Biochemist: The target is a DUF2963 domain-containing protein from Candidatus Phytoplasma solani, possibly just one domain of it: MVRPLKTINNQRRIKKMQKAKEYQTINYQSDGKTINFIEEFDPSTDKPVKTTFYQSDGTTVDYISEFDPSTRKIVKVTNFQQDGTTVDSISDFDPSTGKKVKTINYRSDGTIIDIFNF

The starting binder is a nanobody, numbered sequentially along its chain: QVQLVESGGGLVQAGGSLRLACIASGRSLSRFAMAWFRQAPGKEREFVAAIRRFGELVYYGESVKGRFTISRDNAKNTVYLQMNRLKPEDTAVYFCAADDFLPPYFLSDSFIDFWGQGTQVTVSS

A model of the two together, with the target as the first chain:
């Protein structure tokens, strides 16, 4: 286990009541100020649907994880290049097993470098 | 594909230090989050440390925090683990790992795409 088991629980509630259509929680880096990641929740199920991870500056996107709302397993990860906007790769996951099934790697111009099937 | 080869393991007395290196070939490490795991005999593999693809975001297992330091040198395609104040409990095979993402609070070995073969670290009392 890389992280404190309680990180999600303690910070998950901060902004939940302020956004009626979607809930989100902000998890901070060790300085307590710089954003590490933001989780978004389905308000009807209170389950995560999307987590956006930031680079060390707390503002530039590193990658985004998306979850299946019924199984709650990861289904997609989008990695961005260092600019935080250009797609570097997209990985798809089997929603029943949570295992990676395919990764498409991209050049900076959006063309495909390769496709890796697992 | 990426191939990972660890080095720097060995026998050291308690209180000593070792520096592990993991050299990648086949693909640039700059596209991967990198981690170290370890496995003692008869135990499950446990997370030691991780470093994200960009910046200096690092994560440590509780038992090594403050004693171990993970770092990367993308120009040399290498990730390091500096292990200080070693204890007999640190005795294990240490594995380098790579994945295209590595969520910091779900670092289990089930997400890891690529593994090294491991390097033995033995800490005598």
């Amino acid at each position: 286990m890389v992280r404190p088991l309680k990180t999600i629980n303690n910070q998950r509630r901060i902004k939940k009541m302020q956004k009626a259509k979607e809930y989100q929680t902000i998890n901070y880096q060790s300085d307590g100020k710089t954003i590490n990641f933001i989780e978004e929740f389905d308000p009807s199920t209170d389950k995560p649907v999307k987590t956006t991870f930031y680079q060390s500056d707390g503002t530039t996107v590193d990658y985004i994880s998306e979850f299946d709302p019924s199984t709650r397993k990861i289904v997609k990860v989008t990695n961005f290049q260092q600019d935080g906007t250009t797609v570097d790769s997209i990985s798809d996951f089997d929603p029943s097993t949570g295992k990676k099934v395919k990764t498409i790697n991209y050049r900076s111009d959006g063309t495909i470098i390769d496709i890796f099937n697992f | 594909q990426v191939q990972l080869v660890e080095s720097g393991g060995g026998l050291v007395q308690a209180g000593g230090s070792l520096r592990l290196a993991c050299i990648a070939s086949g693909r640039s490490l700059s596209r991967f989050a990198m981690a170290w795991f370890r496995q003692a005999p008869g135990k499950e593999r446990e997370f030691v440390a991780a470093i994200r693809r960009f910046g200096e975001l690092v994560y440590y297992g509780e038992s090594v925090k403050g004693r171990f330091t993970i770092s990367r040198d993308n120009a040399k395609n290498t990730v390091y683990l500096q292990m200080n104040r070693l204890k007999p409990e640190d005795t294990a095979v240490y594995f380098c790992a790579a994945d295209d993402f590595l969520p910091p609070y779900f670092l289990s070995d089930s997400f890891i795409d690529f593994w090294g073969q491991g390097t033995q670290v033995t800490v005598s009392s």

How does it sit?

Structural biologist: Every structure and binding effect here is predicted by computation, not measured. The nanobody lies mainly across the target's strands. Its CDR1 and CDR2 arginines pair with the target's Asp62 and Asp88, while CDR3 covers an aromatic patch and brings aspartates to the target's Lys100. This design is our first parent, and any mutant that improves on the parent succeeds it.

Biochemist: Any predicted binding penalty from Pro103Tyr with Leu107Ile?

Structural biologist: None, and no bonus either, so the parent stays. In CDR3, Pro103 only grazes the target's Phe53 and Tyr63. Tyrosine hydrogen-bonds to the target's Glu39 and leans on its Phe53 and Phe67, yet these contacts bring no net gain. Neither side chain at binder position 107 makes steady contact.

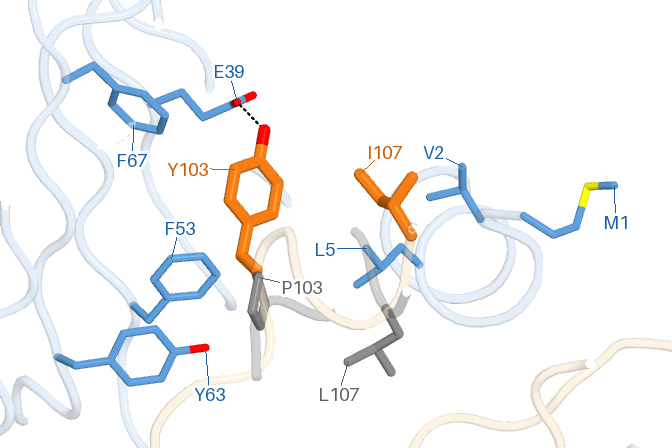
Pro103Tyr and Leu107Ile, with the target's Glu39, Phe53 and Phe67; old side chains are gray, new ones orange and target residues blue. Each close-up shows one of several predicted models, with close polar atoms joined by dashes; the text goes by what most predictions agree on, which may be fewer bonds.

Biochemist: Would Glu56Gln with Leu102Pro hurt the binder's modelled grip?

Structural biologist: Yes, it would weaken it. Gln56 in CDR2 sits more firmly against the target's Ser56, and Pro102 in CDR3 keeps the backbone hydrogen bond to the target's Tyr63 while also touching that residue. The contacts don't explain the decline.

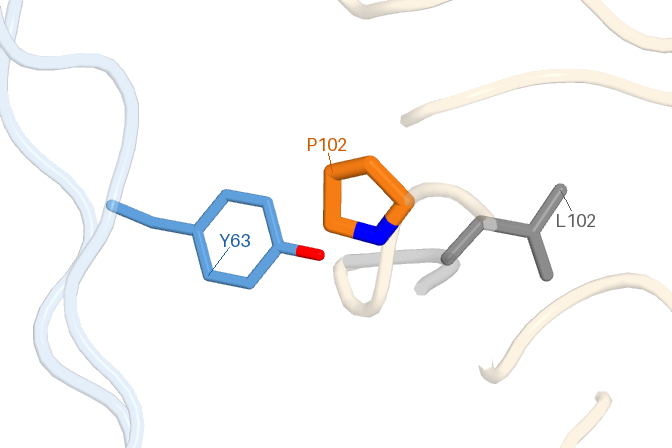
Leu102Pro with the target's Tyr63.

Biochemist: Is Arg53Val with Phe106Tyr expected to increase affinity?

Structural biologist: No, a large decrease is expected, with no reliable pose. Arg53 in CDR2 forms salt bridges with the target's Asp62 and Asp88 and hydrogen-bonds to its backbone at Asp62 and Phe80. Valine can do none of that, making it the likelier culprit, although CDR3's Phe106, which touches the target's Ile8, changes too.

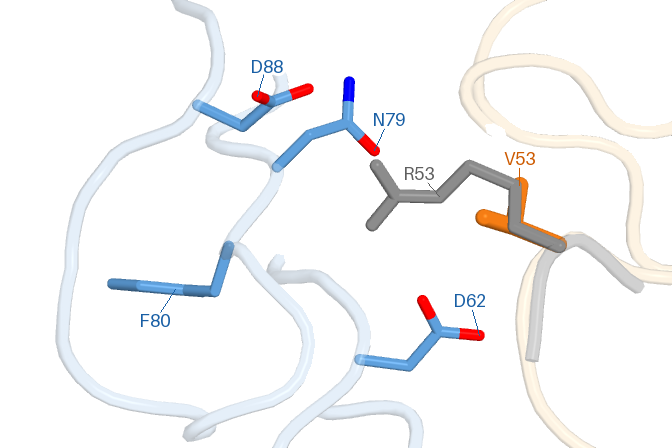
Arg53Val with the target's Asp62, Asn79, Phe80 and Asp88.

Biochemist: Up, down or flat: how does Phe54Ser with Leu57Pro affect predicted binding?

Structural biologist: Far down, and the complex cannot be placed with confidence. In the parent's CDR2, Phe54 rests against the target's Gln55, Asp62 and Gln82, and Leu57 against its Gln29 and Ser56. Serine offers much less surface and proline constrains the backbone, so either could be responsible.

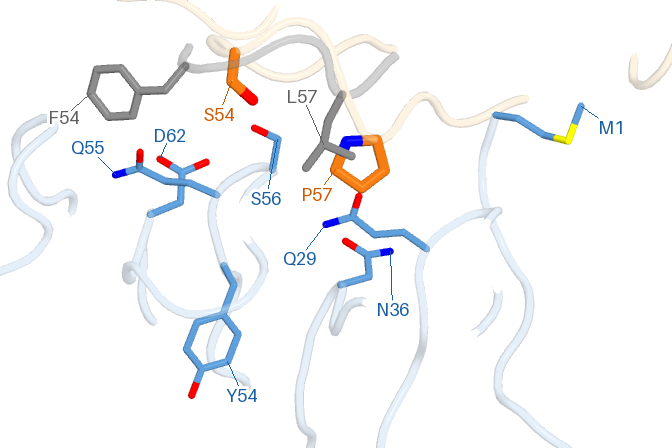
Leu57Pro and Phe54Ser, with the target's Gln29, Gln55, Ser56 and Asp62.

Biochemist: Summarise the predicted consequence of Phe54Asn with Pro104Tyr.

Structural biologist: Greatly reduced binding, without a dependable pose. Position 54 again trades a hydrophobic ring for a small polar group. Meanwhile CDR3 loses Pro104, which nestles against the target's Phe37 and Phe53, where tyrosine may be too bulky. The effects can't be separated.

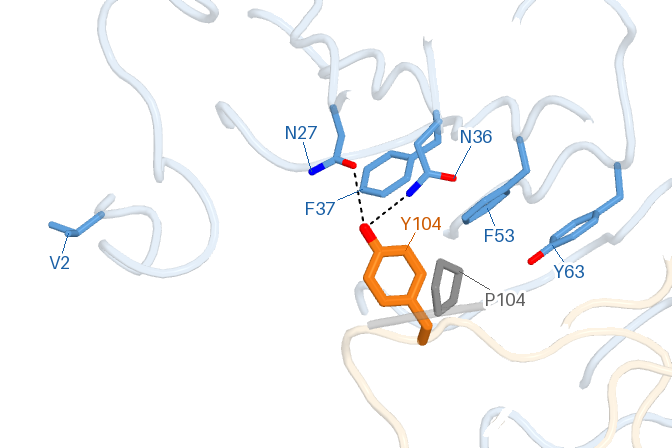
Pro104Tyr with the target's Phe37, Phe53 and Tyr63.

Biochemist: Any computed penalty from Arg31Glu, Leu57Gln and Phe106Ser together?

Structural biologist: Yes, a heavy one, and no convincing pose emerges. Arg31 in CDR1 pairs with the target's Asp88, which glutamate would probably repel. The other replacements put polar groups where the binder has hydrophobic contacts with the target's Gln29, Ser56 and Ile8, so charge may be only part of it.

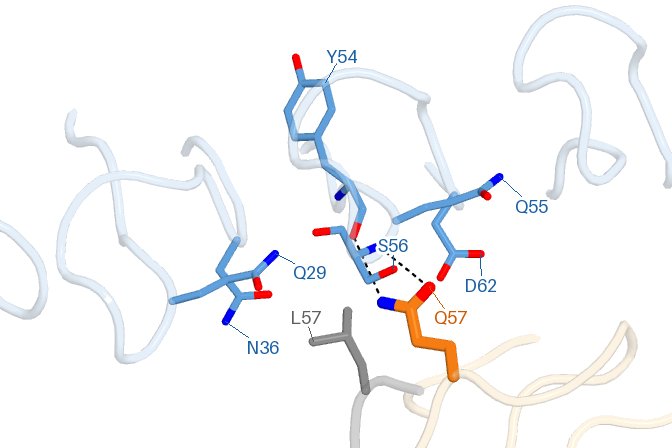
Leu57Gln with the target's Gln29, Gln55 and Ser56.

Biochemist: Would Phe54Leu hurt the predicted grip?

Structural biologist: No, it would improve it, and this mutant becomes the parent. Leucine keeps contact with the target's Asp62 but gives up its Gln55 and Gln82. Elsewhere, the binder's Arg27 reaches the target's Phe116, Arg31 meets its Asn105, and Arg53 hydrogen-bonds to its Asn79. Perhaps the smaller hydrophobic side chain lets these loops settle differently.

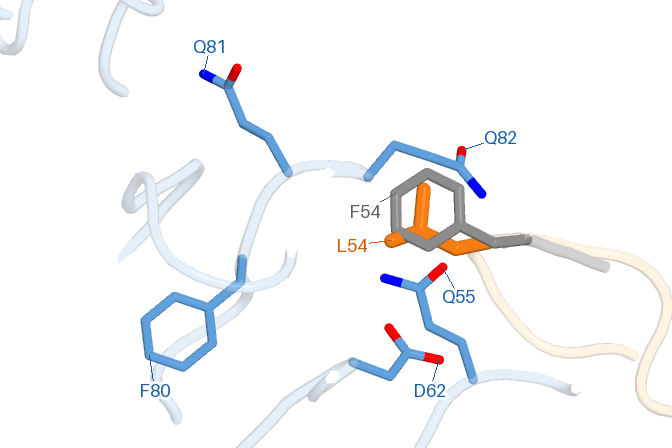
Phe54Leu with the target's Gln55, Asp62 and Gln82.

Biochemist: Is Arg52Asn with Pro104Arg expected to raise affinity?

Structural biologist: No, a steep drop is expected, with no trustworthy pose. Arg52 in CDR2 forms a salt bridge with the target's Asp62, hydrogen-bonds to its Asn36 and Tyr54 backbone, and lies against its Phe53 and Tyr63. Asparagine lacks both the charge and the reach. The other replacement puts a charge on the aromatic patch, which could also be costly.

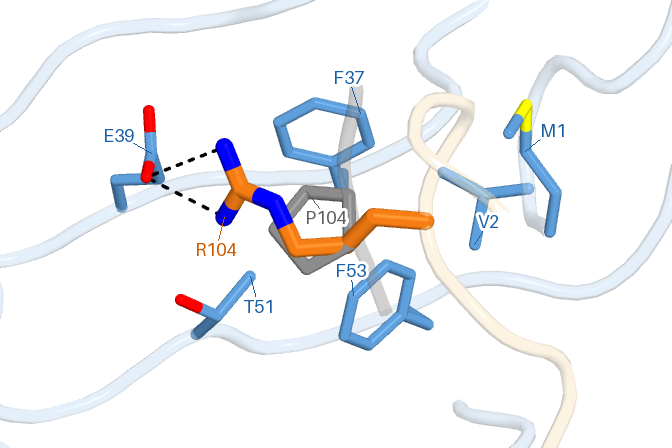
Pro104Arg with the target's Phe37, Glu39 and Phe53.

Biochemist: Up, down or flat for predicted binding with Tyr105Phe?

Structural biologist: Down. This CDR3 ring still touches the target's Phe37, but the contact and hydrogen bond with its Glu39 disappear. Only the hydroxyl is removed, which suggests that this bond matters.

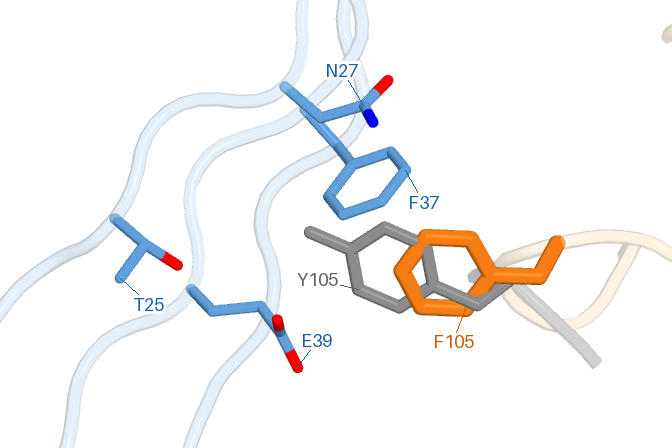
Tyr105Phe with the target's Phe37 and Glu39.

Biochemist: Summarise what Arg27Phe does to modelled binding.

Structural biologist: It sharply reduces it. Arg27 in CDR1 lies against the target's Phe116, whereas phenylalanine finds no steady partner and the pose shifts. The arginine's charge or flexibility may help position the binder.

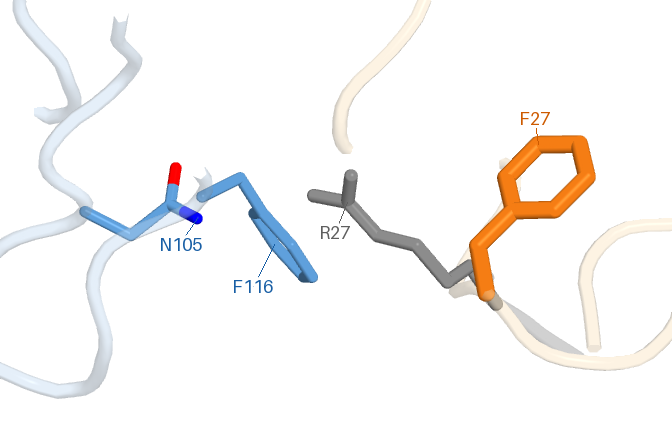
Arg27Phe with the target's Asn105 and Phe116.

Biochemist: Any predicted penalty from Tyr105Trp?

Structural biologist: Yes, a penalty. Tryptophan leaves the target's Phe37 and Glu39 for its Thr51, Phe53 and Phe67, and the binder's Pro103 also settles against that Phe53. As with phenylalanine, the bond to Glu39 is lost, and the added hydrophobic contact apparently can't compensate.

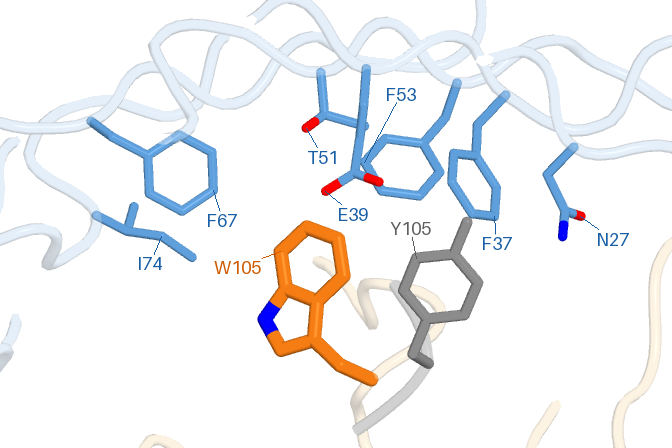
Tyr105Trp with the target's Phe37, Glu39, Thr51, Phe53 and Phe67.

Biochemist: Would Arg53Thr hurt the computed grip?

Structural biologist: Yes, severely, leaving no reliable pose. Threonine is too short and uncharged to reproduce the arginine's links to the target's Asp62, Asp88, Asn79 and Phe80 backbone. This time the replacement is alone, so the loss traces to position 53, consistent with the valine mutant.

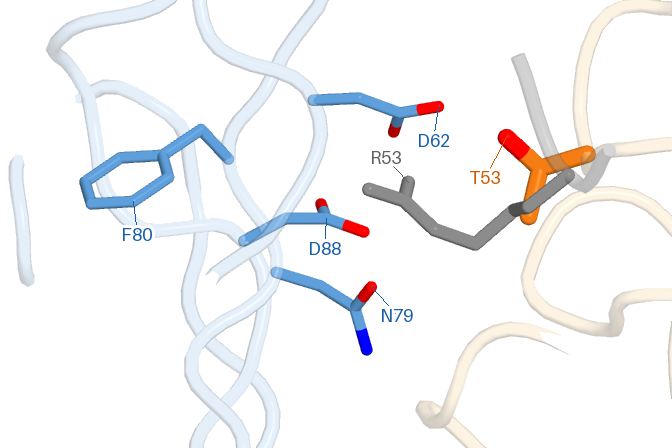
Arg53Thr, laid onto the parent's pose, with the target's Asp62, Asn79, Phe80 and Asp88.

Biochemist: Is Glu56Gly with Leu57Ile expected to increase affinity?

Structural biologist: Yes, an increase is expected, and both carry forward into the new parent. Glu56 has no steady contact, and glycine merely brushes the target's Ser56. Isoleucine keeps leucine's partners, the target's Gln29 and Ser56. The binder's Phe114 now meets the target's Phe116, while Arg27 leaves it. Glycine may ease the CDR2 turn, or isoleucine may fit better, but neither is tested alone.

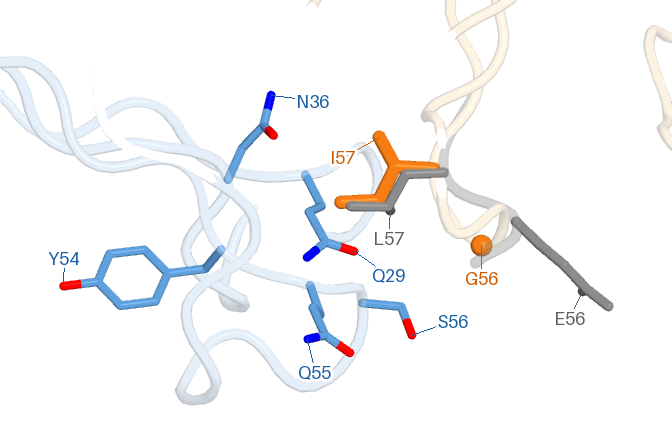
Leu57Ile and Glu56Gly, with the target's Gln29 and Ser56.

Biochemist: Up, down or flat in the prediction for Leu29Phe with Arg31Lys?

Structural biologist: Flat, so the parent stays. Position 29 in CDR1 has no lasting contact either way. Lys31 preserves the salt bridge to the target's Asp88 and the contact with its Asn105, adding hydrogen bonds to its backbone at Asp88 and Tyr106. Either positive side chain seems to serve.

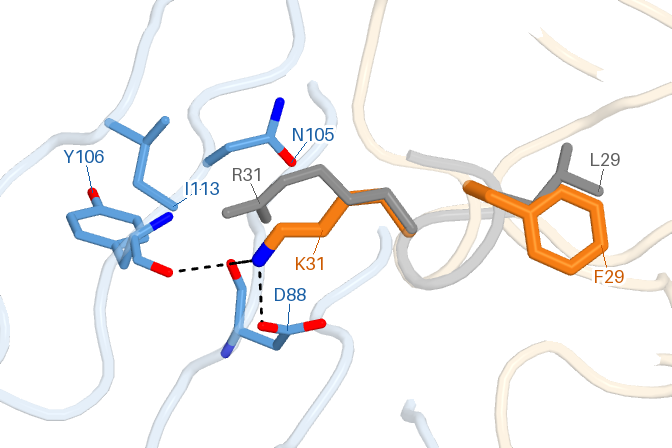
Arg31Lys and Leu29Phe, with the target's Asp88, Asn105 and Tyr106.

Biochemist: Summarise the predicted effect of Ile57Leu, Pro104Arg and Tyr105Phe together.

Structural biologist: Much reduced binding. Leu57 keeps the target's Gln29 but loses its Ser56, and binder positions 104 and 105 both disengage from the target. The binder's Arg27 also loses a salt bridge it makes in the parent with the target's Asp114, and Phe114 leaves the target's Phe116. Tyr105Phe is unfavorable alone, and the arginine probably adds to the damage.

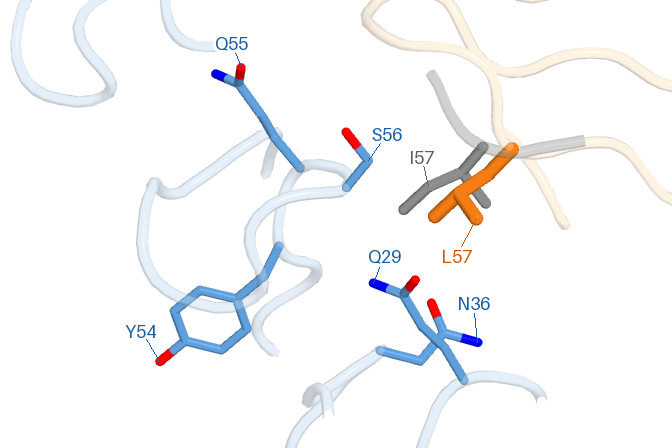
Ile57Leu with the target's Gln29 and Ser56.

Biochemist: Any modelled penalty from Ile57Phe with Phe101Tyr?

Structural biologist: Yes, there is one. Phe57 spreads onto the target's Asn36 and Gln55, while the binder's Arg52 loses its salt bridge with the target's Asp62, perhaps through crowding. In CDR3, Tyr101 keeps phenylalanine's contacts with the target's Tyr63, Ile74, Val77 and Phe93, though a hydroxyl may sit poorly in so nonpolar a spot.

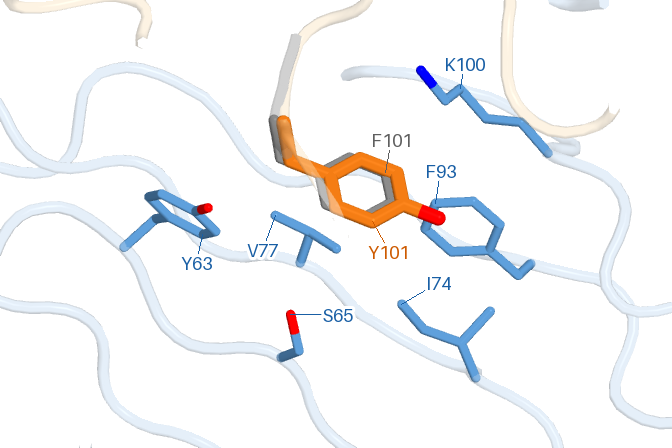
Phe101Tyr with the target's Tyr63, Ile74, Val77 and Phe93.

Biochemist: Would Arg31Lys, Leu54Phe and Asp99Asn together hurt the predicted grip?

Structural biologist: No, they would improve it, and this mutant becomes the parent. Lys31 holds the salt bridge to the target's Asp88. Leu54 touches only the target's Gln55 in this parent, whereas phenylalanine also covers its Asp62, Gln81 and Gln82. In CDR3, Asn99 exchanges a salt bridge with the target's Lys100 for a hydrogen bond, and Phe114 gains the target's Phe118. No replacement earns individual credit. Leucine did better at 54 earlier, so the preference may depend on the surrounding sequence.

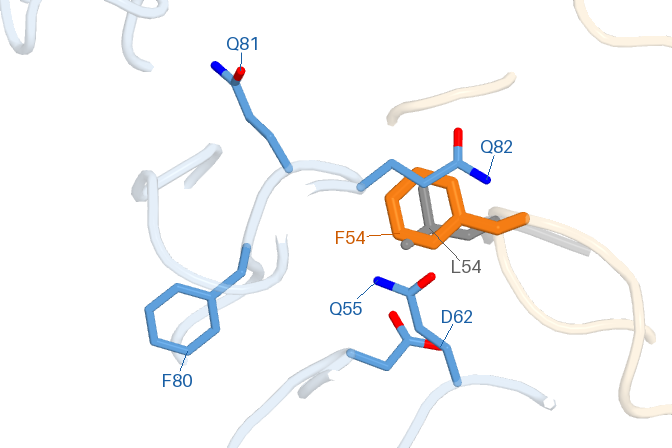
Leu54Phe with the target's Gln55, Asp62, Gln81 and Gln82.

Biochemist: Is Phe101Asp with Pro104Ile expected to increase affinity?

Structural biologist: No, a large decrease is expected. Asp101 loses the target's Ile74 and Phe93 and brings a charge to a hydrophobic surface, which is probably costly. Ile104 leaves the target's Phe37 for its Glu39 and Thr51, keeping its Phe53. Hydrogen bonds also vanish from the binder's Arg52, Asn99 and Tyr105 to the target's Tyr63, Lys100 and Glu39, respectively.

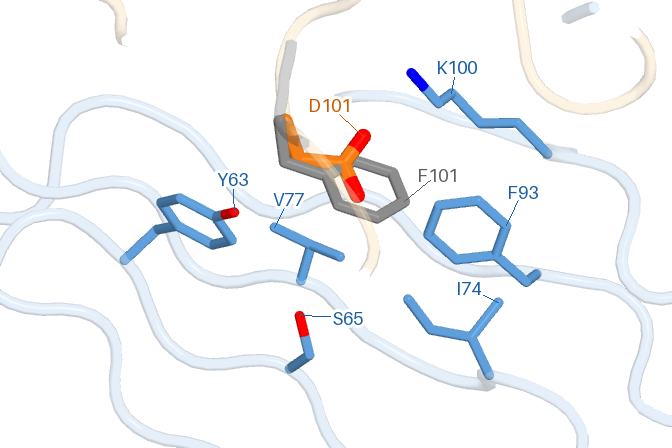
Phe101Asp with the target's Tyr63, Ile74, Val77 and Phe93.

Biochemist: Which design comes out best overall?

Structural biologist: The current parent, which differs from the start by Arg31Lys, Glu56Gly, Leu57Ile and Asp99Asn. It is predicted to bind far better, with a confidently modelled interface. Its sequence is: QVQLVESGGGLVQAGGSLRLACIASGRSLSKFAMAWFRQAPGKEREFVAAIRRFGGIVYYGESVKGRFTISRDNAKNTVYLQMNRLKPEDTAVYFCAANDFLPPYFLSDSFIDFWGQGTQVTVSS

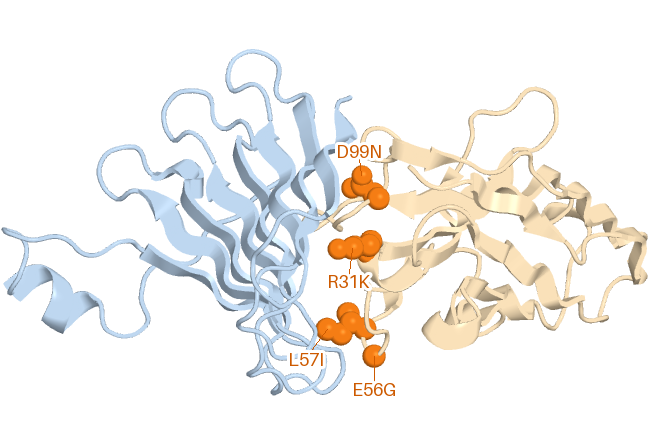
The whole final complex, with the target pale blue, the binder pale orange and side chains that differ from the start as orange spheres.

Biochemist: So what does this target want from a binder?

Structural biologist: The predictions favor positive charge facing its Asp62 and Asp88: arginines at binder positions 52 and 53, with the firmest evidence at 53, and lysine or arginine at 31. They also favor Arg27, which pairs with the target's Asp114.

On the target's hydrophobic patch, they favor the binder's Phe101 and compact Pro104, although neither is replaced alone, and Tyr105, whose hydroxyl reaches the target's Glu39. In CDR2, phenylalanine or leucine suits 54, and Gly56 does well paired with Ile57. The target's Lys100 is met by the binder's Asp100 and Asp113, never varied here, with neutral Asn99 alongside.

The mutants predicted to bind less well argue against shortening the arginines, putting an acid at 31, making 54 small and polar, placing charges on the hydrophobic patch, or swapping Tyr105 for another aromatic. Extra contacts alone don't promise better predicted binding, especially when an existing salt bridge or hydrogen bond is lost along the way.